# Nanobody recognition of FlgA

The target is the flagella basal body P-ring formation protein FlgA from Rhodobacterales.

Target sequence: MLRVVLPLLLFANAAGADTVFAVRNLPAQTIIGPADVFVQDLDVPGAEARLDDVIGREARTTIYKDRPVLVASIGAPTIVQRNQVVPLLFSAGALVISAEGRALDRGGAGDDIRIMNTTSRTTIRGTVLADGSVMVGSAR

Starting nanobody, numbered sequentially along the chain: QVQLQESGGGLVQAGGSLRLSCAVSGITVSTAFLYWYRQAPGKQRELVAIIFPEGKAYYADSAKGRFTISRDNTKNTVYLQMDNLKPEDTAVYYCNAGRGPDSYWGQGTQVTVSS

Here is the predicted structure of the unmutated complex.
């Protein structure tokens, strides 16, 4: 007598999913504040659902009044500016080597940006780290 | 010059259906975010449905399964098909078009659902 008790996955609030909308036009590079956004009881896939996930983030494109705040339209605050000289990090065997890079794109932590190695003058891509350095390729 | 004109409102019994139309001039509906809002007496205006420029539609919980927003690009017209109407759907219904920084409103059409 095998009674399989299937756990009831209760998605109690799926019908009440929310979406964050812009209160006013938010130009690109705006740091989003509490007064800039509001929640509506409407589910837009690909939009942010919680104010906590939006406030303090940077608008990466202009977000117009009454539009959903899309996940792709916001990101971490910019900490590396275009033309900024930053540490350029990459692995060489067991070592992490630091070189000098000039950022060709602006970016926040986790962004993939173009960097020019100032010695070799070659352009490469790297990931912005939280401390403002840039890691080249795979740091695995 | 952008103009929006709603029509198709009226008195209907509960369980009935209506189709609202919003004739749009001055912008192409396929390039705009298109909204239906409603406002009952003494209440705040609420979003009912939105259709994106790409054609995807989304609904407030109160409208899901009963209402359908659509558009006809050849007639430059936005529709709200309302089925299984309830007395709480009684409101003035507004269409709105947003493109870039600009937002345009119609004058509204009254929908009254009697029991």
């Amino acid at each position: 007598m095998l009674r399989v008790v299937l756990p009831l996955l209760l998605f109690a609030n799926a019908a009440g999913a929310d979406t964050v909308f812009a209160v006013r036009n938010l130009p690109a590079q705006t740091i989003i504040g509490p007064a800039d956004v509001f929640v509506q009881d409407l589910d837009v896939p690909g939009a942010e659902a919680r104010l906590d996930d939006v406030i303090g983030r940077e608008a990466r494109t202009t977000i117009y009044k009454d539009r959903p705040v899309l996940v792709a339209s916001i990101g971490a605050p910019t900490i590396v500016q275009r033309n900024q000289v930053v540490p350029l990090l990459f692995s060489a065997g067991a070592l992490v080597i630091s070189a000098e890079g000039r950022a060709l794109d602006r970016g926040g932590a986790g962004d993939d940006i173009r960097i020019m190695n100032t010695t070799s003058r070659t352009t490469i891509r790297g990931t912005v780290l939280a401390d403002g350095s840039v890691m080249v390729g795979s740091a695995r | 010059q952008v103009q929006l004109q709603e029509s198709g409102g009226g008195l209907v019994q509960a369980g009935g259906s209506l189709r609202l139309s919003c004739a749009v001039s001055g912008i192409t509906v396929s390039t705009a975010f298109l909204y239906w809002y409603r406002q009952a007496p003494g209440k705040q205006r609420e979003l009912v449905a939105i259709i994106f420029p790409e054609g995807k539609a989304y609904y407030a919980d109160s409208a899901k399964g009963r209402f359908t927003i659509s558009r006809d690009n050849t007639k430059n017209t936005v529709y709200l098909q309302m089925d299984n109407l309830k007395p709480e759907d009684t409101a003035v219904y507004y269409c709105n078009a947003g493109r870039g920084p600009d937002s345009y409103w119609g004058q509204g059409t009254q929908v009254t659902v009697s029991s």

The structures were modeled rather than measured, so every effect on binding is a prediction.

## The aromatic side chains of CDR1 and CDR2

The first trial combined F33->D, Y58->T, G98->D and P101->N in the nanobody, and the variant was predicted to bind far worse than its parent, the starting design. In the parent, F33 lay against target R67, Y58 covered target V44 and P45, P101 met target Y64, and G98 only grazed R67. The variant had no reliable placement on the target, so its contacts could not be read. Lost nonpolar surface may have outweighed any attraction between the new aspartates and R67.

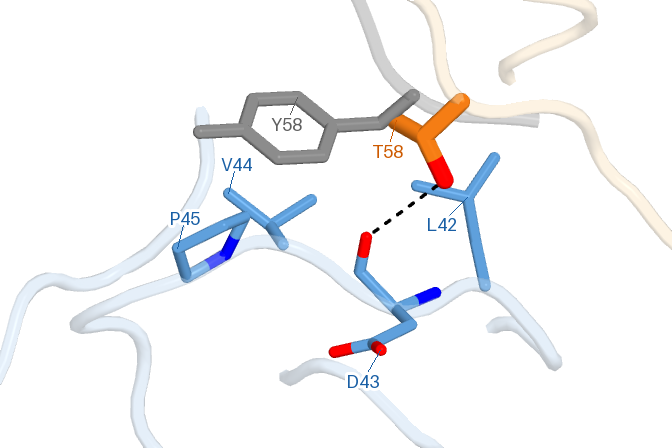
Y58->T beside target L42, D43, V44 and P45, with the old side chain gray, the new one orange and target residues blue. Each close-up shows one of several predicted models, with close polar atoms joined by dashes; some don't hold up in repeat predictions, and the text doesn't count them.

With F33->Y alone, the nanobody was predicted to bind worse. Tyrosine keeps the flat ring that had rested against target R67 and adds only a hydroxyl. The modeled complex was nevertheless uncertain, and the contacts did not explain the decline.

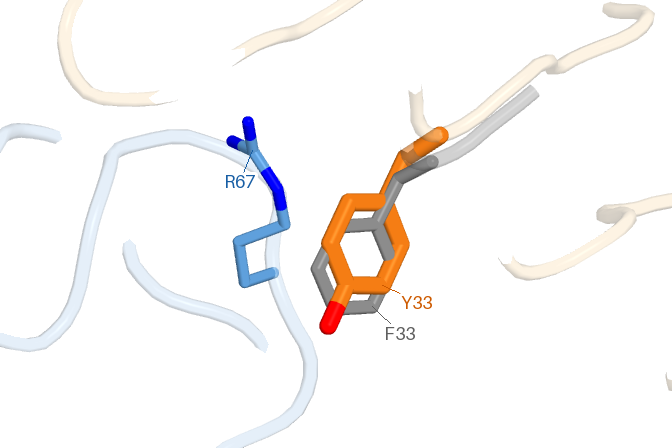
F33->Y beside target R67.

The third trial made Y35->R, Y58->F, P101->R and D102->E, and was predicted to bind far worse. Nanobody Y35 had hydrogen-bonded to target R67 and the backbone of D66, while P101 had leaned on target Y64. No trustworthy arrangement replaced these contacts. Two added arginines near R67 could have caused repulsion, although the changes at 58 and 102 may also have mattered.

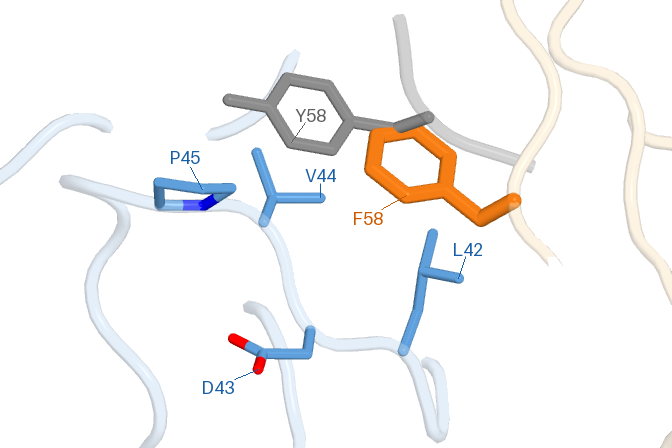
Y58->F with target residues L42 through P45.

A variant carrying only Y58->S was predicted to bind far worse. The parent's tyrosine had spread over target V44 and P45, a nonpolar patch that serine is too short to cover in the same way. That loss may have mattered in this parent, but the model was too uncertain to show what the serine did.

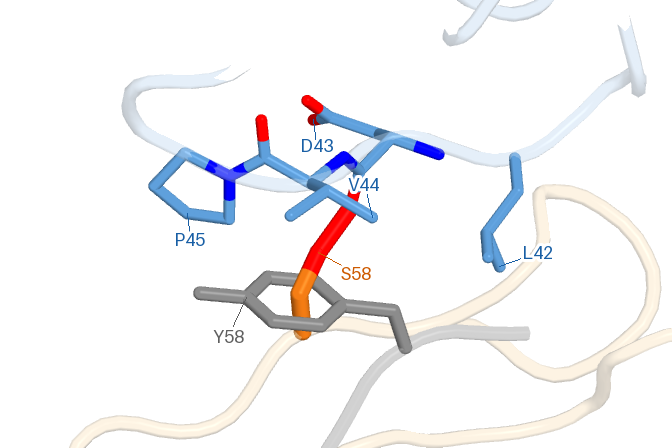
Y58->S next to target L42, D43, V44 and P45.

F33->Q, F52->M, Y58->F and Y59->V together gave a design predicted to bind far worse. The substitutions removed the ring against target R67, the ring against target V44 and P68, and the tyrosine that brushed target L42 and D43. Glutamine and methionine are more flexible than phenylalanine and may have held the interface less firmly, though no dependable complex was available to confirm this.

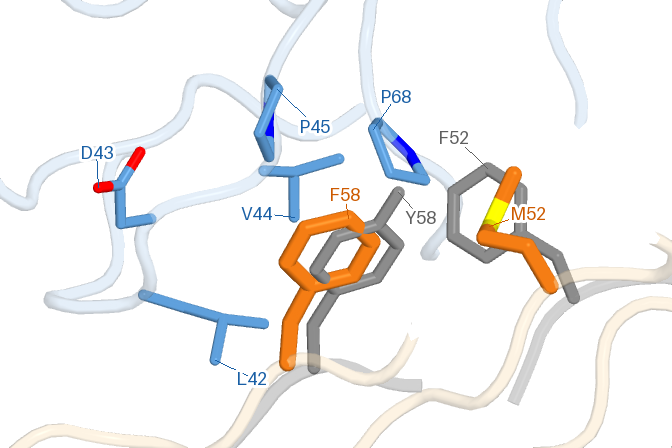
Y58->F and F52->M with target L42 through P45 and P68.

## CDR3 and the contacts around target R67

In the sixth trial, R99->E was predicted to make binding far worse. Nanobody R99 had made only marginal contact with target R67, and replacing a positive charge with a negative one might have seemed favorable there. Yet the variant could not be placed with any certainty, a result the contacts left unexplained.

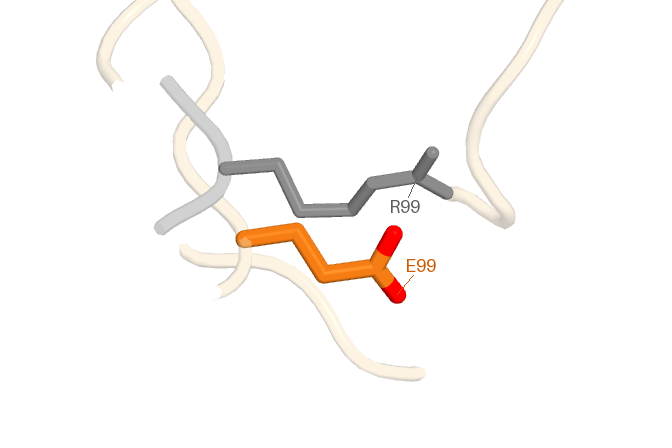
R99->E, with no target residue close enough to be drawn.

The F33->I variant was also predicted to bind far worse, and its position on the target was unresolved. Isoleucine is hydrophobic but branched, and lacks the flat face that an aromatic ring offers an arginine. Since it fared worse than tyrosine had, the contact with target R67 probably depended on shape as well as hydrophobicity.

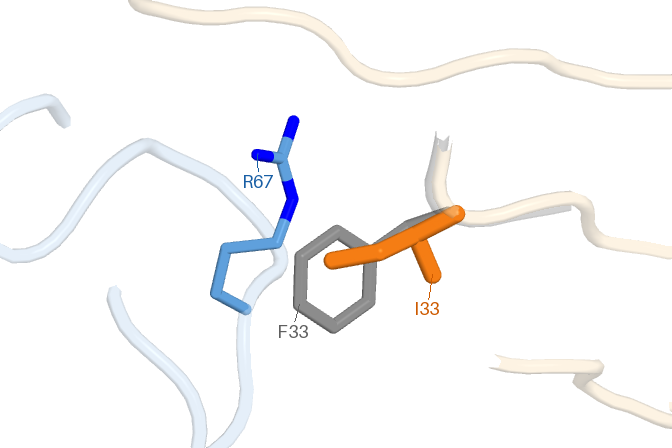
F33->I near target R67, with the variant laid onto the parent's pose.

The eighth trial joined F33->I to I50->L, F52->I and G100->S, and the nanobody was predicted to bind far worse. No credible complex emerged. Besides removing two rings, the substitutions altered I50, which skimmed target L42, and G100, whose backbone hydrogen-bonded to target R67. F33->I had been damaging on its own, so little could be inferred about the other three.

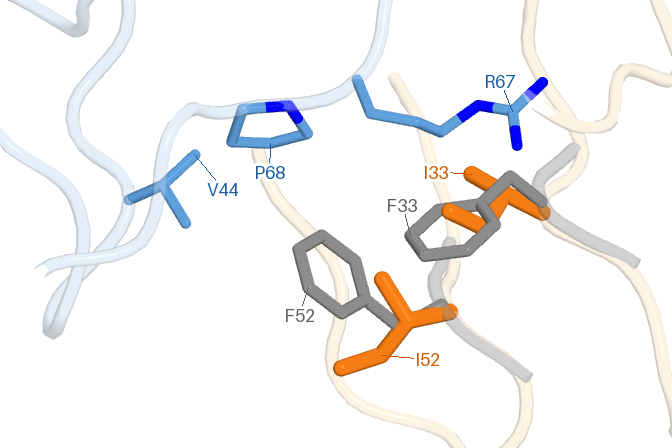
F33->I and F52->I near target V44, R67 and P68, superimposed on the parent's pose.

For F33->E, F52->M, Y58->F and Y59->W, the prediction was again far worse binding. Glutamate at 33 could in principle have formed a salt bridge with target R67, but no reliable model showed one. It also removed a ring, while the other substitutions reshaped the surface facing target L42 through P45, so the cause could not be isolated.

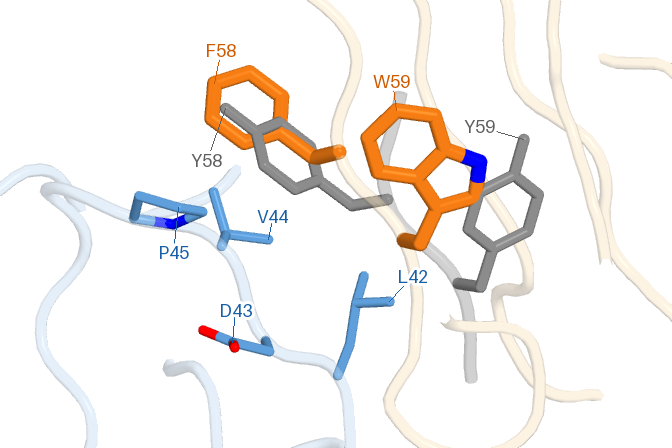
Y58->F and Y59->W alongside target L42, D43, V44 and P45.

D102->E by itself was predicted to bind far worse. The substitution kept the negative charge and added one methylene group to a residue that had scarcely reached target R67. That faint contact did not explain why the modeled complex became so uncertain.

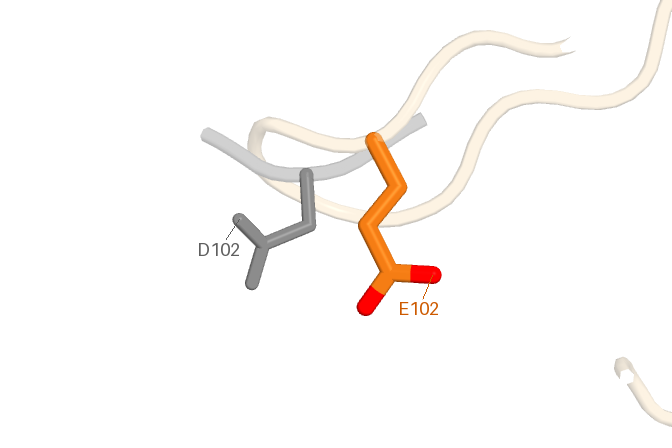
D102->E, with no target residue near enough to appear.

## Nonpolar contacts and hydrogen bonds across the interface

The eleventh trial introduced I50->K, which was predicted to make the nanobody bind far worse. I50 touched target L42 only lightly, but its neighborhood included the nonpolar target residues F21, V44 and P68. The variant's placement was unclear; a plausible cost was burying a charge with no partner to compensate for lost water.

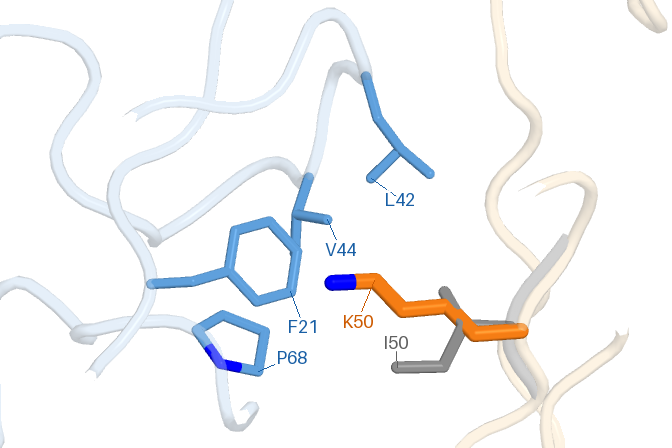
I50->K among target F21, L42, V44 and P68, overlaid on the parent's pose.

G98->D, now separated from its companions in the first trial, was predicted to bind far worse and yielded no dependable complex. The glycine had been at the fringe of target R67. Aspartate may have crowded the site or restricted the CDR3 backbone, either of which could have offset a favorable charge.

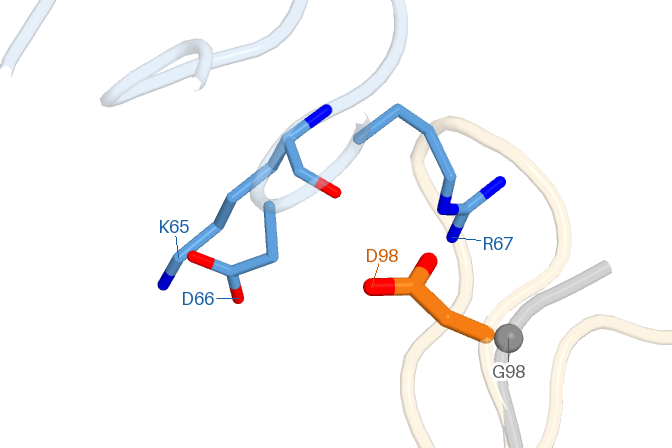
G98->D near target K65, D66 and R67, with the variant set onto the parent's pose.

With Y35->D, binding was predicted to be far worse. The tyrosine had hydrogen-bonded to target R67 and to the backbone of D66, and the variant had no well-defined binding mode. Aspartate was probably too short to reproduce those bonds, and it brought a negative charge toward the acidic D66.

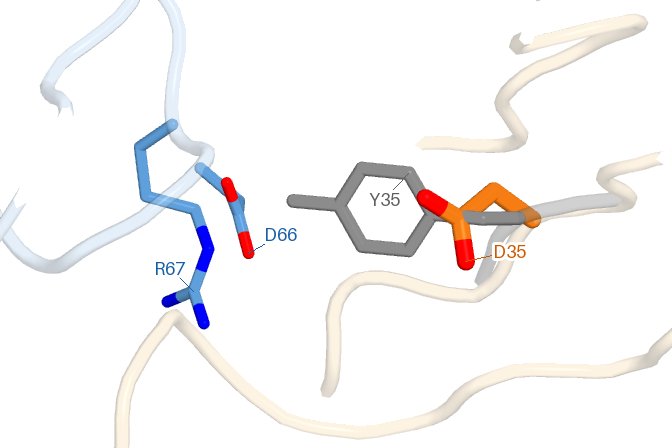
Y35->D near target D66 and R67, superimposed on the parent's pose.

The fourteenth trial combined F33->H, F52->Y, Y59->F and R99->Y in a design predicted to bind far worse. Rings remained at 33, 52 and 59, yet the model did not settle on a convincing complex. The more polar rings at 33 and 52 may have suited target R67, V44 and P68 less well, but the change at 99 could equally have been responsible.

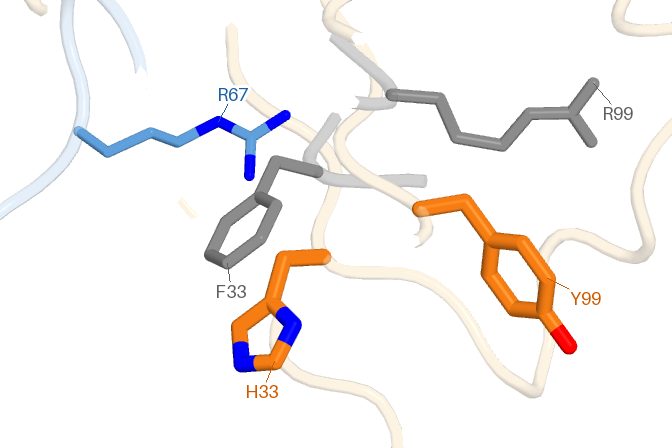
R99->Y and F33->H with target R67.

G100->N was predicted to leave the nanobody binding far worse, with its placement in doubt. The parent's hydrogen bond to target R67 came from the backbone at this position, which asparagine also possesses. The added side chain may therefore have interfered by crowding the target or changing the turn of the loop.

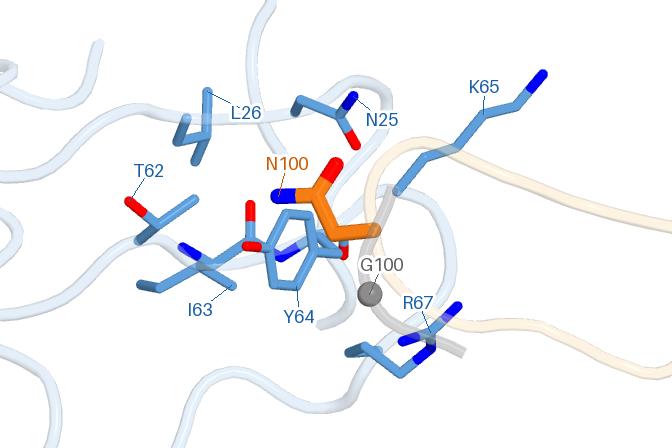
G100->N laid onto the parent's pose, near target N25, L26, T62 through K65, and R67.

Y35->R, I50->L, Y58->W and R99->W were made together, and the result was predicted to bind far worse. Tryptophan offered more surface than the tyrosine over target V44 and P45 or the arginine beside target R67, but no reliable contacts could be assigned. As in the third trial, the loss of nanobody Y35 and its hydrogen bonds was one possible cause among several.

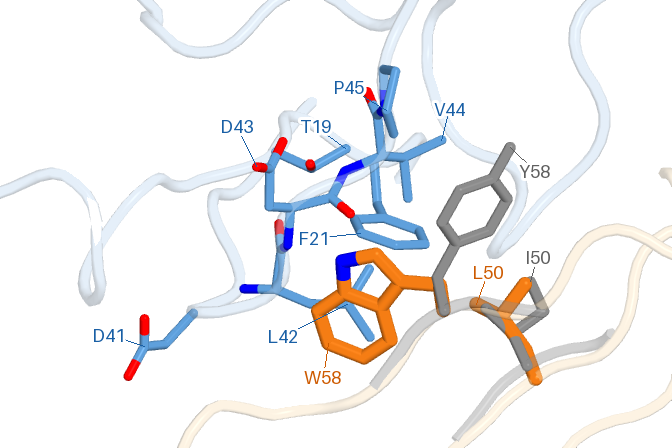
Y58->W and I50->L with target T19, F21 and D41 through P45.

## CDR2 and the target loop from L42 to P45

The seventeenth trial combined F33->Y, E54->D, Y58->S and Y59->H, and the variant was predicted to bind better. Y33 rested against target R67 as phenylalanine had. Where Y58 had covered target V44 and P45, S58 touched L42 and hydrogen-bonded to the backbone of D43. H59 kept a slight contact with target L42, and position 54 made no persistent contact before or after.

A short hydroxyl side chain can let a loop approach closely enough to use its partner's backbone, which may have helped here. However, F33->Y and Y58->S had each been unfavorable alone, so their effects evidently depended on context, and no single substitution could take the credit. All four were carried forward in the new parent.

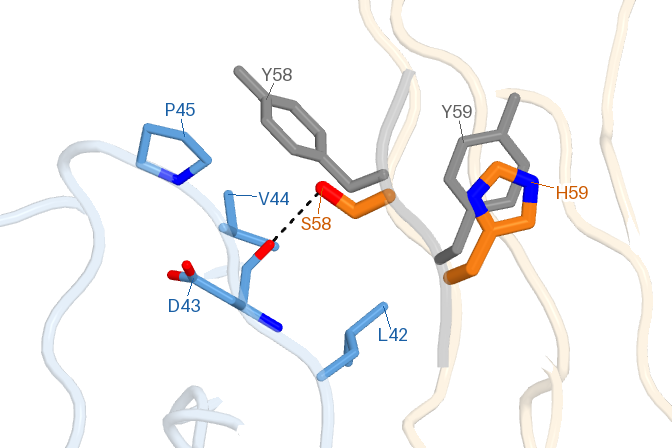
Y58->S and Y59->H beside target L42, D43, V44 and P45.

Adding F52->L to that parent gave a nanobody predicted to bind better still. F52 had contacted target V44 and P68, whereas L52 touched only V44. Its neighbors made new contacts with the target: Y33 with P68, K56 with P45 and S58 with V44. Nanobody Y35 lost some packing against target D66. The smaller leucine apparently preserved a hydrophobic contact while letting the surrounding residues settle closer, and it was retained.

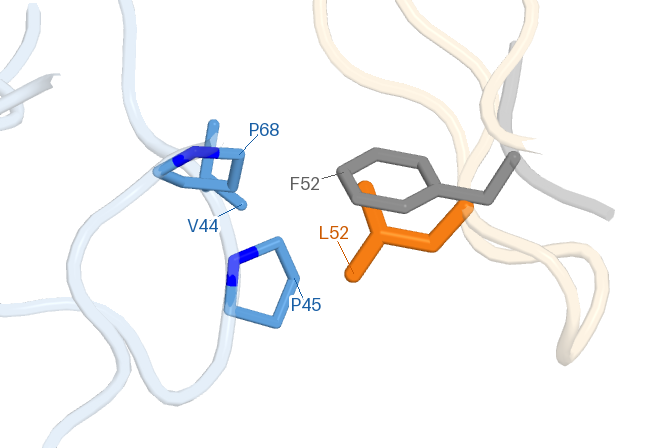
F52->L with target V44, P45 and P68.

## The interface as a whole

The best design carried F33->Y, F52->L, E54->D, Y58->S and Y59->H. It was predicted to bind far better than the starting nanobody, with moderate confidence in the modeled interface.

Final sequence: QVQLQESGGGLVQAGGSLRLSCAVSGITVSTAYLYWYRQAPGKQRELVAIILPDGKASHADSAKGRFTISRDNTKNTVYLQMDNLKPEDTAVYYCNAGRGPDSYWGQGTQVTVSS

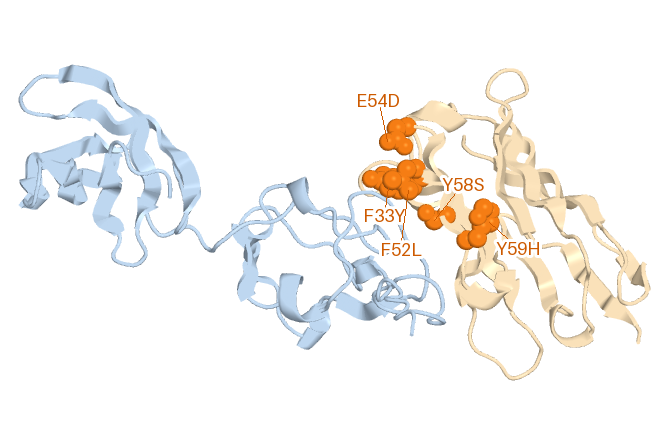
The whole final complex, with the target pale blue, the nanobody pale orange and the side chains that differ from the start as orange spheres.

Around target Y64, D66, R67 and P68, the predictions favored a ring at nanobody position 33, with tyrosine covering R67 and P68 in the final combination. They also favored keeping Y35 for its hydrogen bond to the D66 backbone and G100 for its backbone bond to R67. P101 supplied the contact with Y64, although it was never changed alone.

On the neighboring nonpolar patch, they favored aliphatic side chains, with nanobody I50 against target P68 and L52 against V44, while K56 lay against P45. The small S58 bonded to the target D43 backbone, but was favorable only in the company of Y33, D54 and H59. Two framework residues were never tested: L47 contacted target F21, Q40 and L42, and D61 made a backbone hydrogen bond with target D41 despite their like charges.

The predictions argued against a charge at 50, loss of the ring at 33 or 35, and added side chains at 98 or 100. Even the peripheral R99 and D102 were best left alone. No acidic residue introduced near target R67 came with better predicted binding, so this surface appeared to favor close fit and backbone hydrogen bonds over added opposite charge.